# Fitting a minibinder to a winged helix domain

An arginine on one of the target's helices sat in a crowded spot, with a binder tyrosine and lysine against it, a threonine hydrogen bonded to it and aspartates pairing with its charge. The target was a winged helix-turn-helix domain-containing protein from Gammaproteobacteria, and the binder was an 88-residue minibinder.

Target sequence: MTEPLPTSAKAQRERLFAYLLAHHQINTADCRSKLDILHPPARVLELRRQGHRIYTHWETIDTGKAKHRIGRYVLFSEGGE

Starting binder: QSYEDLQKFYSEFEKILLEAEASGLLKKSPAAFWNAVKNLVAKYDPDAYKYIKGDTEPTDDDIQFLLDLAGELGDSYFEIVEDFVKNQ

The two are predicted to dock like this:
Amino acid sequence: MTEPLPTSAKAQRERLFAYLLAHHQINTADCRSKLDILHPPARVLELRRQGHRIYTHWETIDTGKAKHRIGRYVLFSEGGE
Amino acid sequence: QSYEDLQKFYSEFEKILLEAEASGLLKKSPAAFWNAVKNLVAKYDPDAYKYIKGDTEPTDDDIQFLLDLAGELGDSYFEIVEDFVKNQ
């Protein structure tokens, strides 16, 4: 049974960090589609402030309608957890 | 935070960037620009606002946040913020 994902900022950060621990990176479109995170930049700021080393790599994506910069967040280890 | 509020946030952020570039605010008073951004975040996302620590100027993490926001708008806006960051 699939529950609705919680919408609080804390819940979004927990989903994002769990995903980053498991997969090491995620782009902003996947944050929205896979993790139901409406505003990834804000959640990443919050995670960085909590001490997590997250780097944003910027890519240009041509959708046919427009060219957009899209971010890819990459989690780096700081010697473990 | 609703999708509608997020659309308003980015519309206002875009205006702040364009007006600051046109008026030379980014060079004349970078603190005023940064304060305008902080106030916008406080208005639409008070939770994220708690994690902004820069007072008169953004910290390194605040800078990454600014770049992330500008990247959502597009290349020309990213360049505006990138130039601002280079002068900090």
């Amino acid at each position: 049974m699939t529950e609705p994902l919680p919408t609080s900022a804390k819940a979004q950060r927990e989903r994002l960090f769990a995903y980053l621990l498991a997969h090491h990176q995620i782009n902003t479109a996947d944050c929205r589609s896979k993790l139901d995170i409406l505003h990834p930049p804000a959640r990443v700021l919050e995670l960085r402030r909590q001490g997590h080393r997250i780097y944003t790599h910027w890519e240009t994506i041509d959708t046919g309608k427009a060219k957009h910069r899209i971010g890819r967040y990459v989690l780096f280890s700081e010697g473990g957890e | 935070q609703s999708y509608e509020d997020l659309q308003k946030f980015y519309s206002e952020f875009e205006k702040i960037l364009l007006e600051a570039e046109a008026s030379g605010l980014l060079k004349k008073s970078p603190a005023a620009f940064w304060n305008a951004v902080k106030n916008l975040v406080a208005k639409y996302d008070p939770d994220a606002y708690k994690y902004i620590k820069g007072d008169t100027e953004p910290t390194d993490d605040d800078i990454q946040f600014l770049l992330d926001l500008a990247g959502e708008l597009g290349d020309s806006y990213f360049e505006i913020v990138e130039d601002f960051v280079k002068n900090q």

That arginine was the target's Arg49. The site also held Arg32, Arg43, Arg48 and Arg69, a nonpolar patch formed by Pro41, Ala42 and Leu45, and a loop carrying Leu38 and His39.

Every structure and outcome here was computed, and none was measured in an assay. Each round made substitutions in the best binder so far, called the reference.

## Round 1: leucine 69 to phenylalanine, phenylalanine 78 to tyrosine

The prediction was that this pair weakened binding. In the binder's fourth helix, Phe69 rested against the target's Pro41, which leucine had only grazed. In the fifth, Phe78 had lain against the target's Trp58 and Arg69, but tyrosine merely brushed Trp58. The binder's Tyr10 also let go of the target's His39, and these losses may have outweighed the gains.

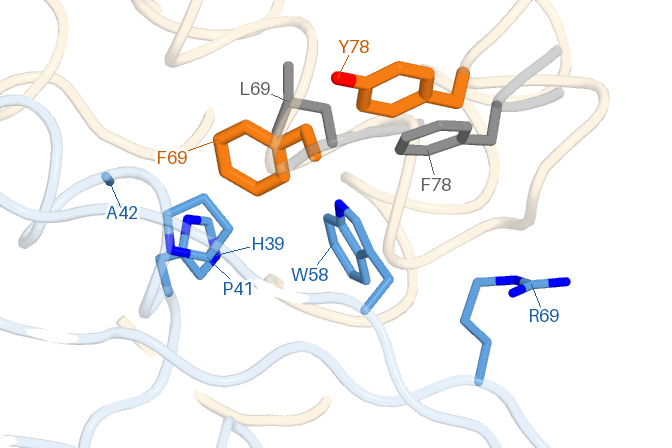
Leucine 69 to phenylalanine and phenylalanine 78 to tyrosine near His39, Pro41, Trp58 and Arg69, with old side chains gray, new ones orange and target residues blue. These views use one predicted model apiece and draw its polar contacts as dashes; some don't hold up in repeat predictions, and the text doesn't count them.

## Round 2: phenylalanine 65 to methionine, aspartate 75 to serine

Placed in the reference, these substitutions shifted predicted binding unfavorably. The binder's Phe65, in the fourth helix, had covered the target's Pro41, Ala42 and Leu45, whereas the slimmer methionine missed Ala42. Ser75 traded a salt bridge with the target's Arg69 for hydrogen bonds to its Lys67 backbone. Losing either the ring or the charge could have been responsible.

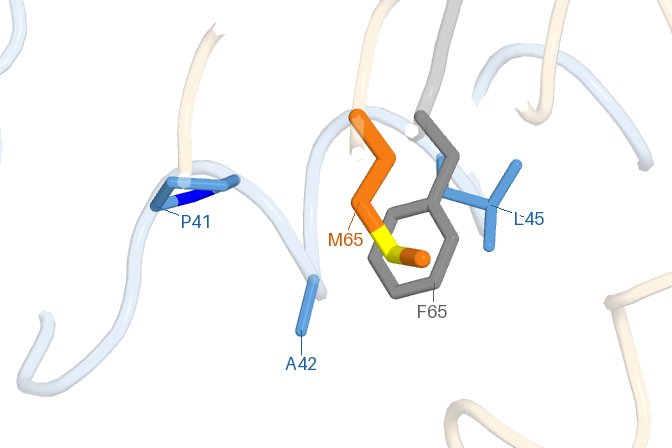
Phenylalanine 65 to methionine beside the target's Pro41, Ala42 and Leu45.

## Round 3: phenylalanine 65 to tyrosine, leucine 69 to methionine

The binder bearing these substitutions was predicted to engage the target about as tightly as the reference. Tyr65 kept a six-membered ring against the target's Pro41, Ala42 and Leu45, while Met69 made fuller contact with its His39 and Pro41. The patch seemed to tolerate a similar ring, but the extra contacts brought no clear benefit, and the reference stayed.

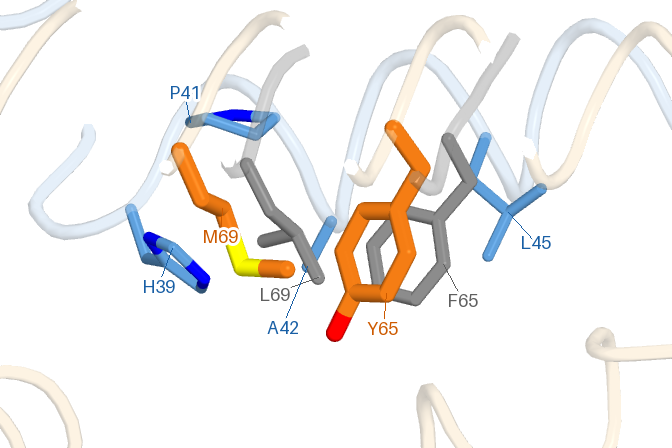
Phenylalanine 65 to tyrosine and leucine 69 to methionine with the target's His39, Pro41, Ala42 and Leu45.

## Round 4: aspartate 62 to asparagine, glutamine 64 to methionine

The expectation from the model was that this pair weakened binding greatly. In the fourth helix, Asp62 had formed a salt bridge with the target's Arg49, and Gln64 had leaned on its Arg48. The variant could not be placed reliably, so its contacts were unknown. Removing a charge and a polar amide may have suited these arginines poorly.

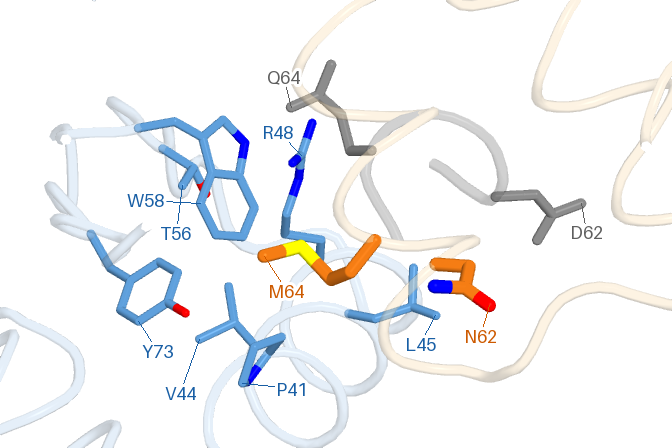
Glutamine 64 to methionine and aspartate 62 to asparagine, shown with the target's Leu45, Arg48, Thr56 and Trp58.

## Round 5: phenylalanine 65 to tryptophan, glutamate 72 to aspartate

Introduced into the reference, this pair moved computed binding sharply for the worse. Trp65 touched the target's Pro41 and Leu45 but not Ala42. Asp72, in the fourth helix, kept glutamate's salt bridge to the target's Arg32 and gained a backbone hydrogen bond with its His68, but left Pro41. A bulkier ring and a shorter acid may each have loosened the fit around that proline.

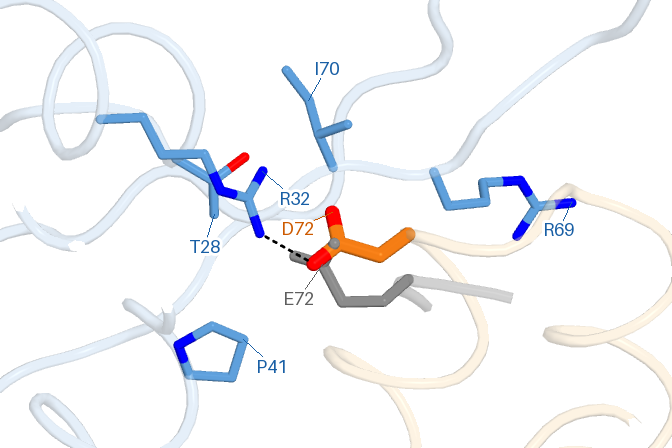
Glutamate 72 to aspartate near the target's Thr28, Arg32 and Pro41.

## Round 6: aspartate 47 to glutamate, phenylalanine 65 to tryptophan

With these substitutions, the binder was modelled as holding the target far less tightly than the reference did. In the third helix, where aspartate had made only glancing contact, Glu47 reached the target's Ala9 and formed a salt bridge with its Arg13, but approached the like-charged Glu46. Trp65 again missed Ala42, and the binder's Tyr10 lost its hydrogen bond to His39. Two large drops sharing tryptophan suggested it was too big here, although it was never tried alone.

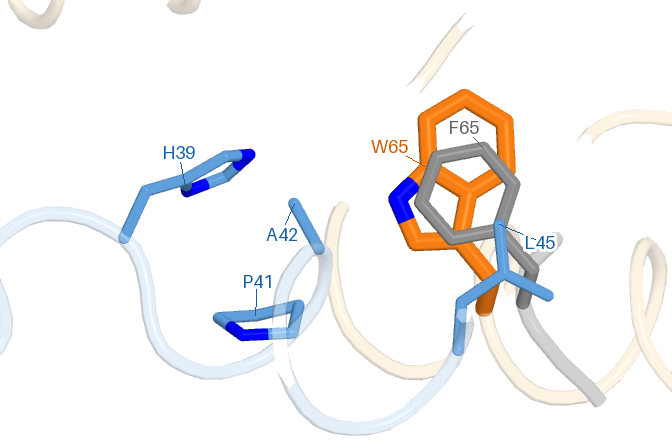
Phenylalanine 65 to tryptophan beside the target's His39, Pro41, Ala42 and Leu45.

## Round 7: tyrosine 3 to arginine, phenylalanine 9 to asparagine

The forecast was that these first-helix substitutions weakened binding substantially. Arg3 settled against the target's Leu38, which tyrosine had scarcely reached. Asn9, small and polar, lost phenylalanine's contact with the target's His39, and the salt bridge from the binder's Asp45 to Arg43 vanished too. The ring may have helped seat this end of the interface.

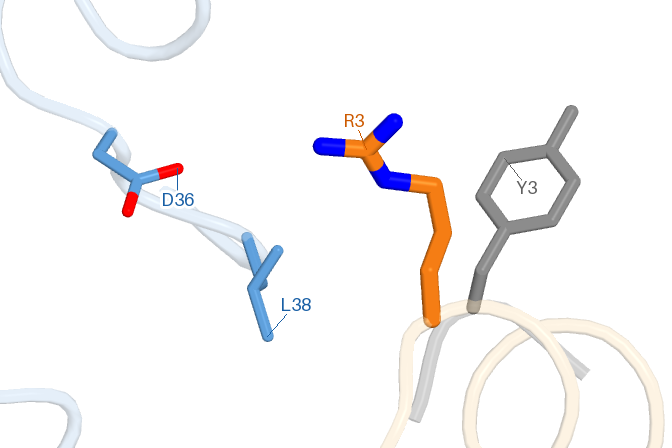
Tyrosine 3 to arginine near the target's Asp36 and Leu38.

## Round 8: threonine 59 to serine, phenylalanine 78 to aspartate

Placed in the reference, this pair shifted predicted binding favorably. Ser59, in a loop, lost threonine's hydrogen bond to the target's Arg49, and the binder's Asp62 lost its salt bridge there. Asp78 replaced nonpolar contact with the target's Trp58 and Arg69 by a salt bridge to Arg69, while the binder's Tyr51 gained a hydrogen bond to Arg13. An acid plausibly suited Arg69 better than a ring, though neither substitution was isolated. Both were carried into the new reference.

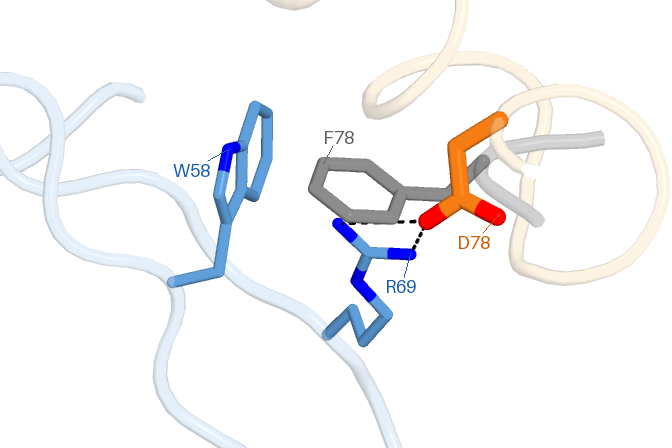
Phenylalanine 78 to aspartate with the target's Trp58 and Arg69.

## Round 9: phenylalanine 9 to glutamate, aspartate 68 to glutamate

The binder carrying these glutamates was expected to engage the target much less tightly than the reference. Glu68, in the fourth helix, kept aspartate's contacts with the target's Pro41, Arg48 and Thr56 and extended to Trp58 and Tyr73. Glu9 hydrogen bonded to His39 where phenylalanine had rested against it. The binder's Tyr10 also stopped resting against His39, and its Asp75 lost the salt bridge to Arg69. The longer reach at position 68 apparently could not compensate.

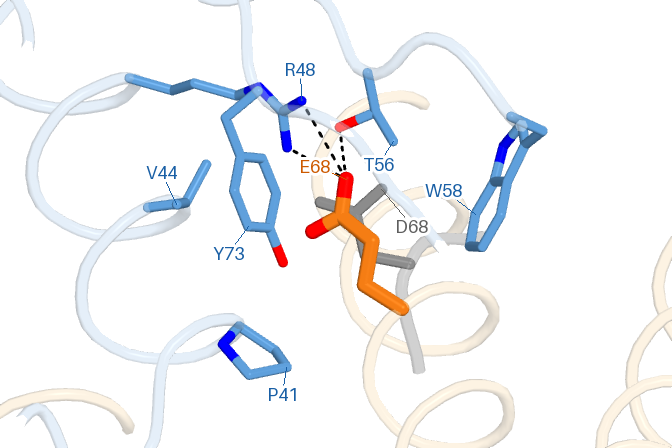
Aspartate 68 to glutamate among the target's Pro41, Arg48, Thr56, Trp58 and Tyr73.

## Round 10: glutamine 1 to asparagine, phenylalanine 9 to isoleucine

The prediction was that this pair weakened binding. Asn1 lost the N-terminal glutamine's faint contacts with the target's Leu38, His39 and Arg43, while Ile9 still touched His39. Elsewhere, the binder's Tyr51 lost its hydrogen bond to Arg13 and Asp75 its salt bridge to Arg69. The drop was smaller than in the rounds with polar residues at position 9, hinting that nonpolar contact helped and a ring provided it best.

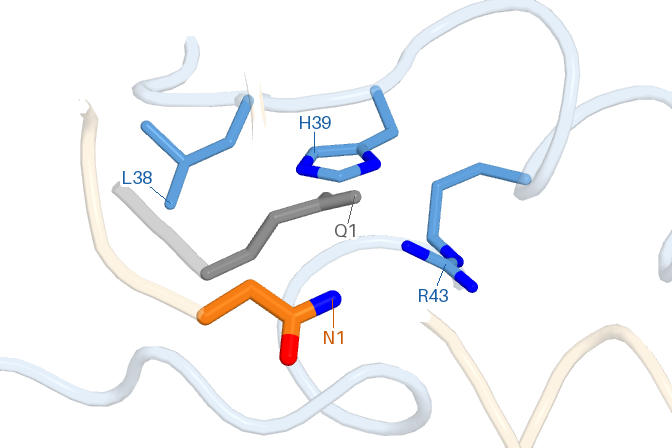
Glutamine 1 to asparagine near the target's Leu38, His39 and Arg43.

## Round 11: tyrosine 51 to leucine, aspartate 62 to isoleucine

Added to the reference, these substitutions moved modelled binding unfavorably. Tyr51, in the third helix, had spanned the target's Leu45, Glu46 and Arg49 and hydrogen bonded to Arg13. Leucine kept only the Glu46 contact and a backbone hydrogen bond with Arg49. Ile62 lay against Leu45 and Arg49, more contact than aspartate made in this reference, but that probably could not replace tyrosine's broad ring and hydroxyl.

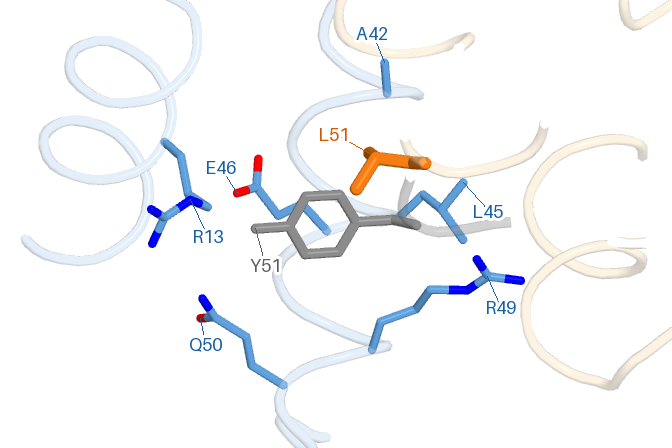
Tyrosine 51 to leucine with the target's Arg13, Leu45, Glu46 and Arg49.

## Round 12: aspartate 45 to methionine, aspartate 75 to valine

The binder bearing this pair was predicted to hold the target far less tightly than the reference. Asp45, in a loop, had paired with the target's Arg43 despite the nearby Glu46, and Asp75 with its Arg69. The model found no dependable placement for the variant. Nonpolar side chains cannot form salt bridges, which was a likely reason for the drop.

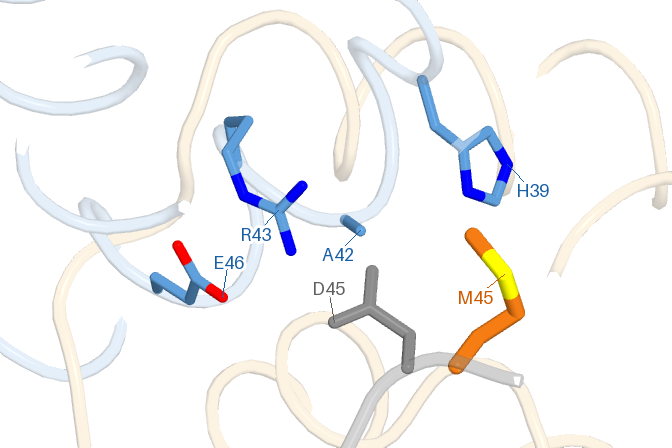
Aspartate 45 to methionine, with the variant laid onto the earlier design's pose, near the target's His39, Arg43 and Glu46.

## Round 13: isoleucine 63 to lysine, aspartate 75 to glutamate

The expectation from the model was that this pair strengthened binding. Neither isoleucine nor lysine at position 63, in the fourth helix, made lasting contact with the target. Glu75 still lay against the target's Arg69, but without aspartate's salt bridge. These contacts did not explain the gain. Both substitutions were carried into the new reference.

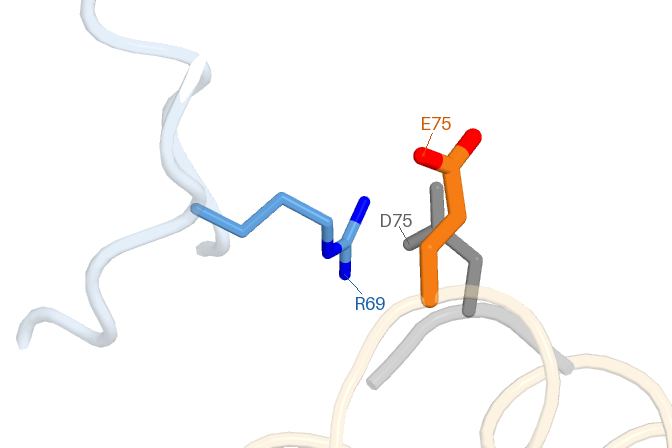
Aspartate 75 to glutamate beside the target's Arg69.

## Round 14: alanine 48 to valine, aspartate 78 to phenylalanine

Placed in the reference, this pair shifted computed binding unfavorably. Val48, in the third helix, touched the target's Ala42 but lost alanine's backbone hydrogen bond with Glu46, perhaps because its branched side chain needed more room. Phe78 regained contact with Trp58 at the cost of the salt bridge to Arg69. That fitted a preference for aspartate, though valine could also have been responsible.

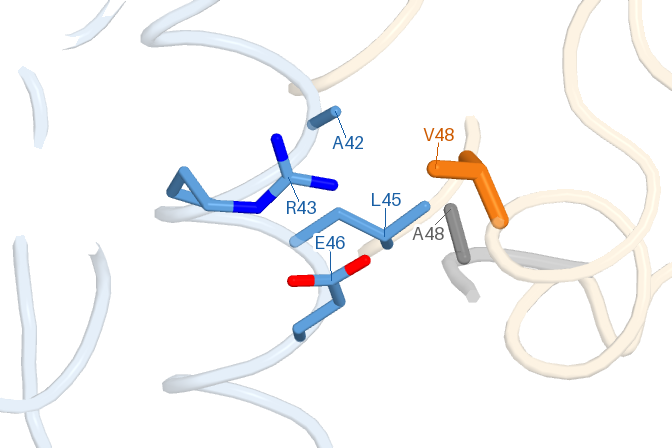
Alanine 48 to valine near the target's Ala42, Arg43, Leu45 and Glu46.

## Round 15: valine 41 to isoleucine, aspartate 62 to isoleucine

With these isoleucines, the binder was expected to engage the target less tightly than the reference. Its position 41, in the second helix, stayed clear of the target either way. Asp62 had regained its salt bridge to the target's Arg49 in this reference, and isoleucine offered only nonpolar contact there. The lost charge was the more visible explanation.

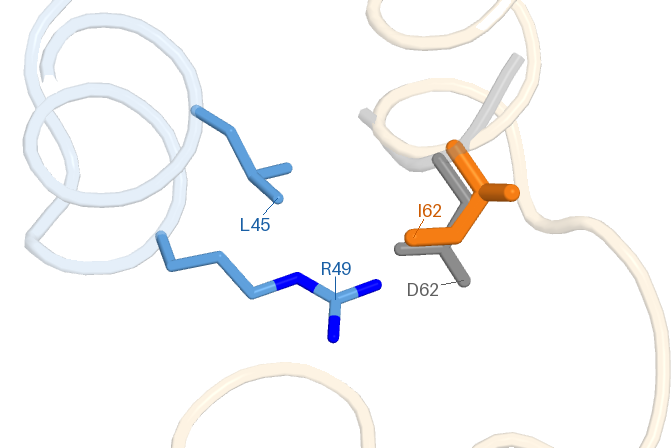
Aspartate 62 to isoleucine with the target's Leu45 and Arg49.

## Round 16: glycine 71 to valine, glutamate 72 to glutamine

The forecast was that this pair weakened binding greatly. In the fourth helix, Val71 pressed against the target's Trp58 and Arg69, where glycine had only skimmed Trp58. Gln72 reduced the salt bridge with Arg32 to a hydrogen bond, and the binder's Asp68 lost its hold on Thr56. Added bulk may have displaced the helix while the lost charge loosened it.

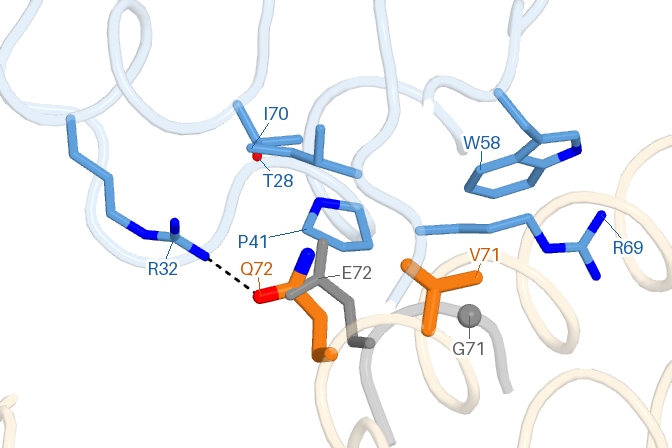
Glutamate 72 to glutamine and glycine 71 to valine near the target's Arg32, Pro41, Trp58 and Arg69.

## The resulting binder

The best design came from round 13 and carried threonine 59 to serine, isoleucine 63 to lysine, aspartate 75 to glutamate and phenylalanine 78 to aspartate. Its predicted binding was far better than the starting design's, and its interface was modelled with confidence.

Final binder: QSYEDLQKFYSEFEKILLEAEASGLLKKSPAAFWNAVKNLVAKYDPDAYKYIKGDTEPSDDDKQFLLDLAGELGESYDEIVEDFVKNQ

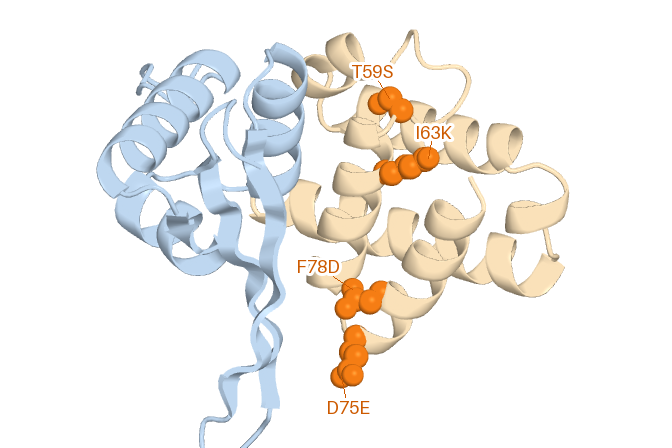
The whole final complex, with the target pale blue, the binder pale orange and side chains that differ from the start as orange spheres.

## What this target wanted

Substitutions always came in pairs, so single-position preferences remained inferences. The predictions favored acids facing the target's arginines: the binder's Asp45 at Arg43, Asp55 and Asp62 at Arg49, Asp68 at Arg48, Glu72 at Arg32, and Glu75 and Asp78 near Arg69. Length seemed to matter too, since pairs that lengthened Asp68 or shortened Glu72 fared much worse.

Between the charges, the predictions favored aromatic rings of moderate size: the binder's Phe9 and Tyr10 at the target's His39, Tyr51 across Glu46 and Arg49, and phenylalanine or perhaps tyrosine at position 65 over Pro41 and Leu45. They weighed against neutralizing the acids, making binder position 9 polar, putting tryptophan at 65, or enlarging Ala48 and Gly71. Extra contacts were a poor guide when they came at the expense of an existing salt bridge, hydrogen bond or well-seated ring.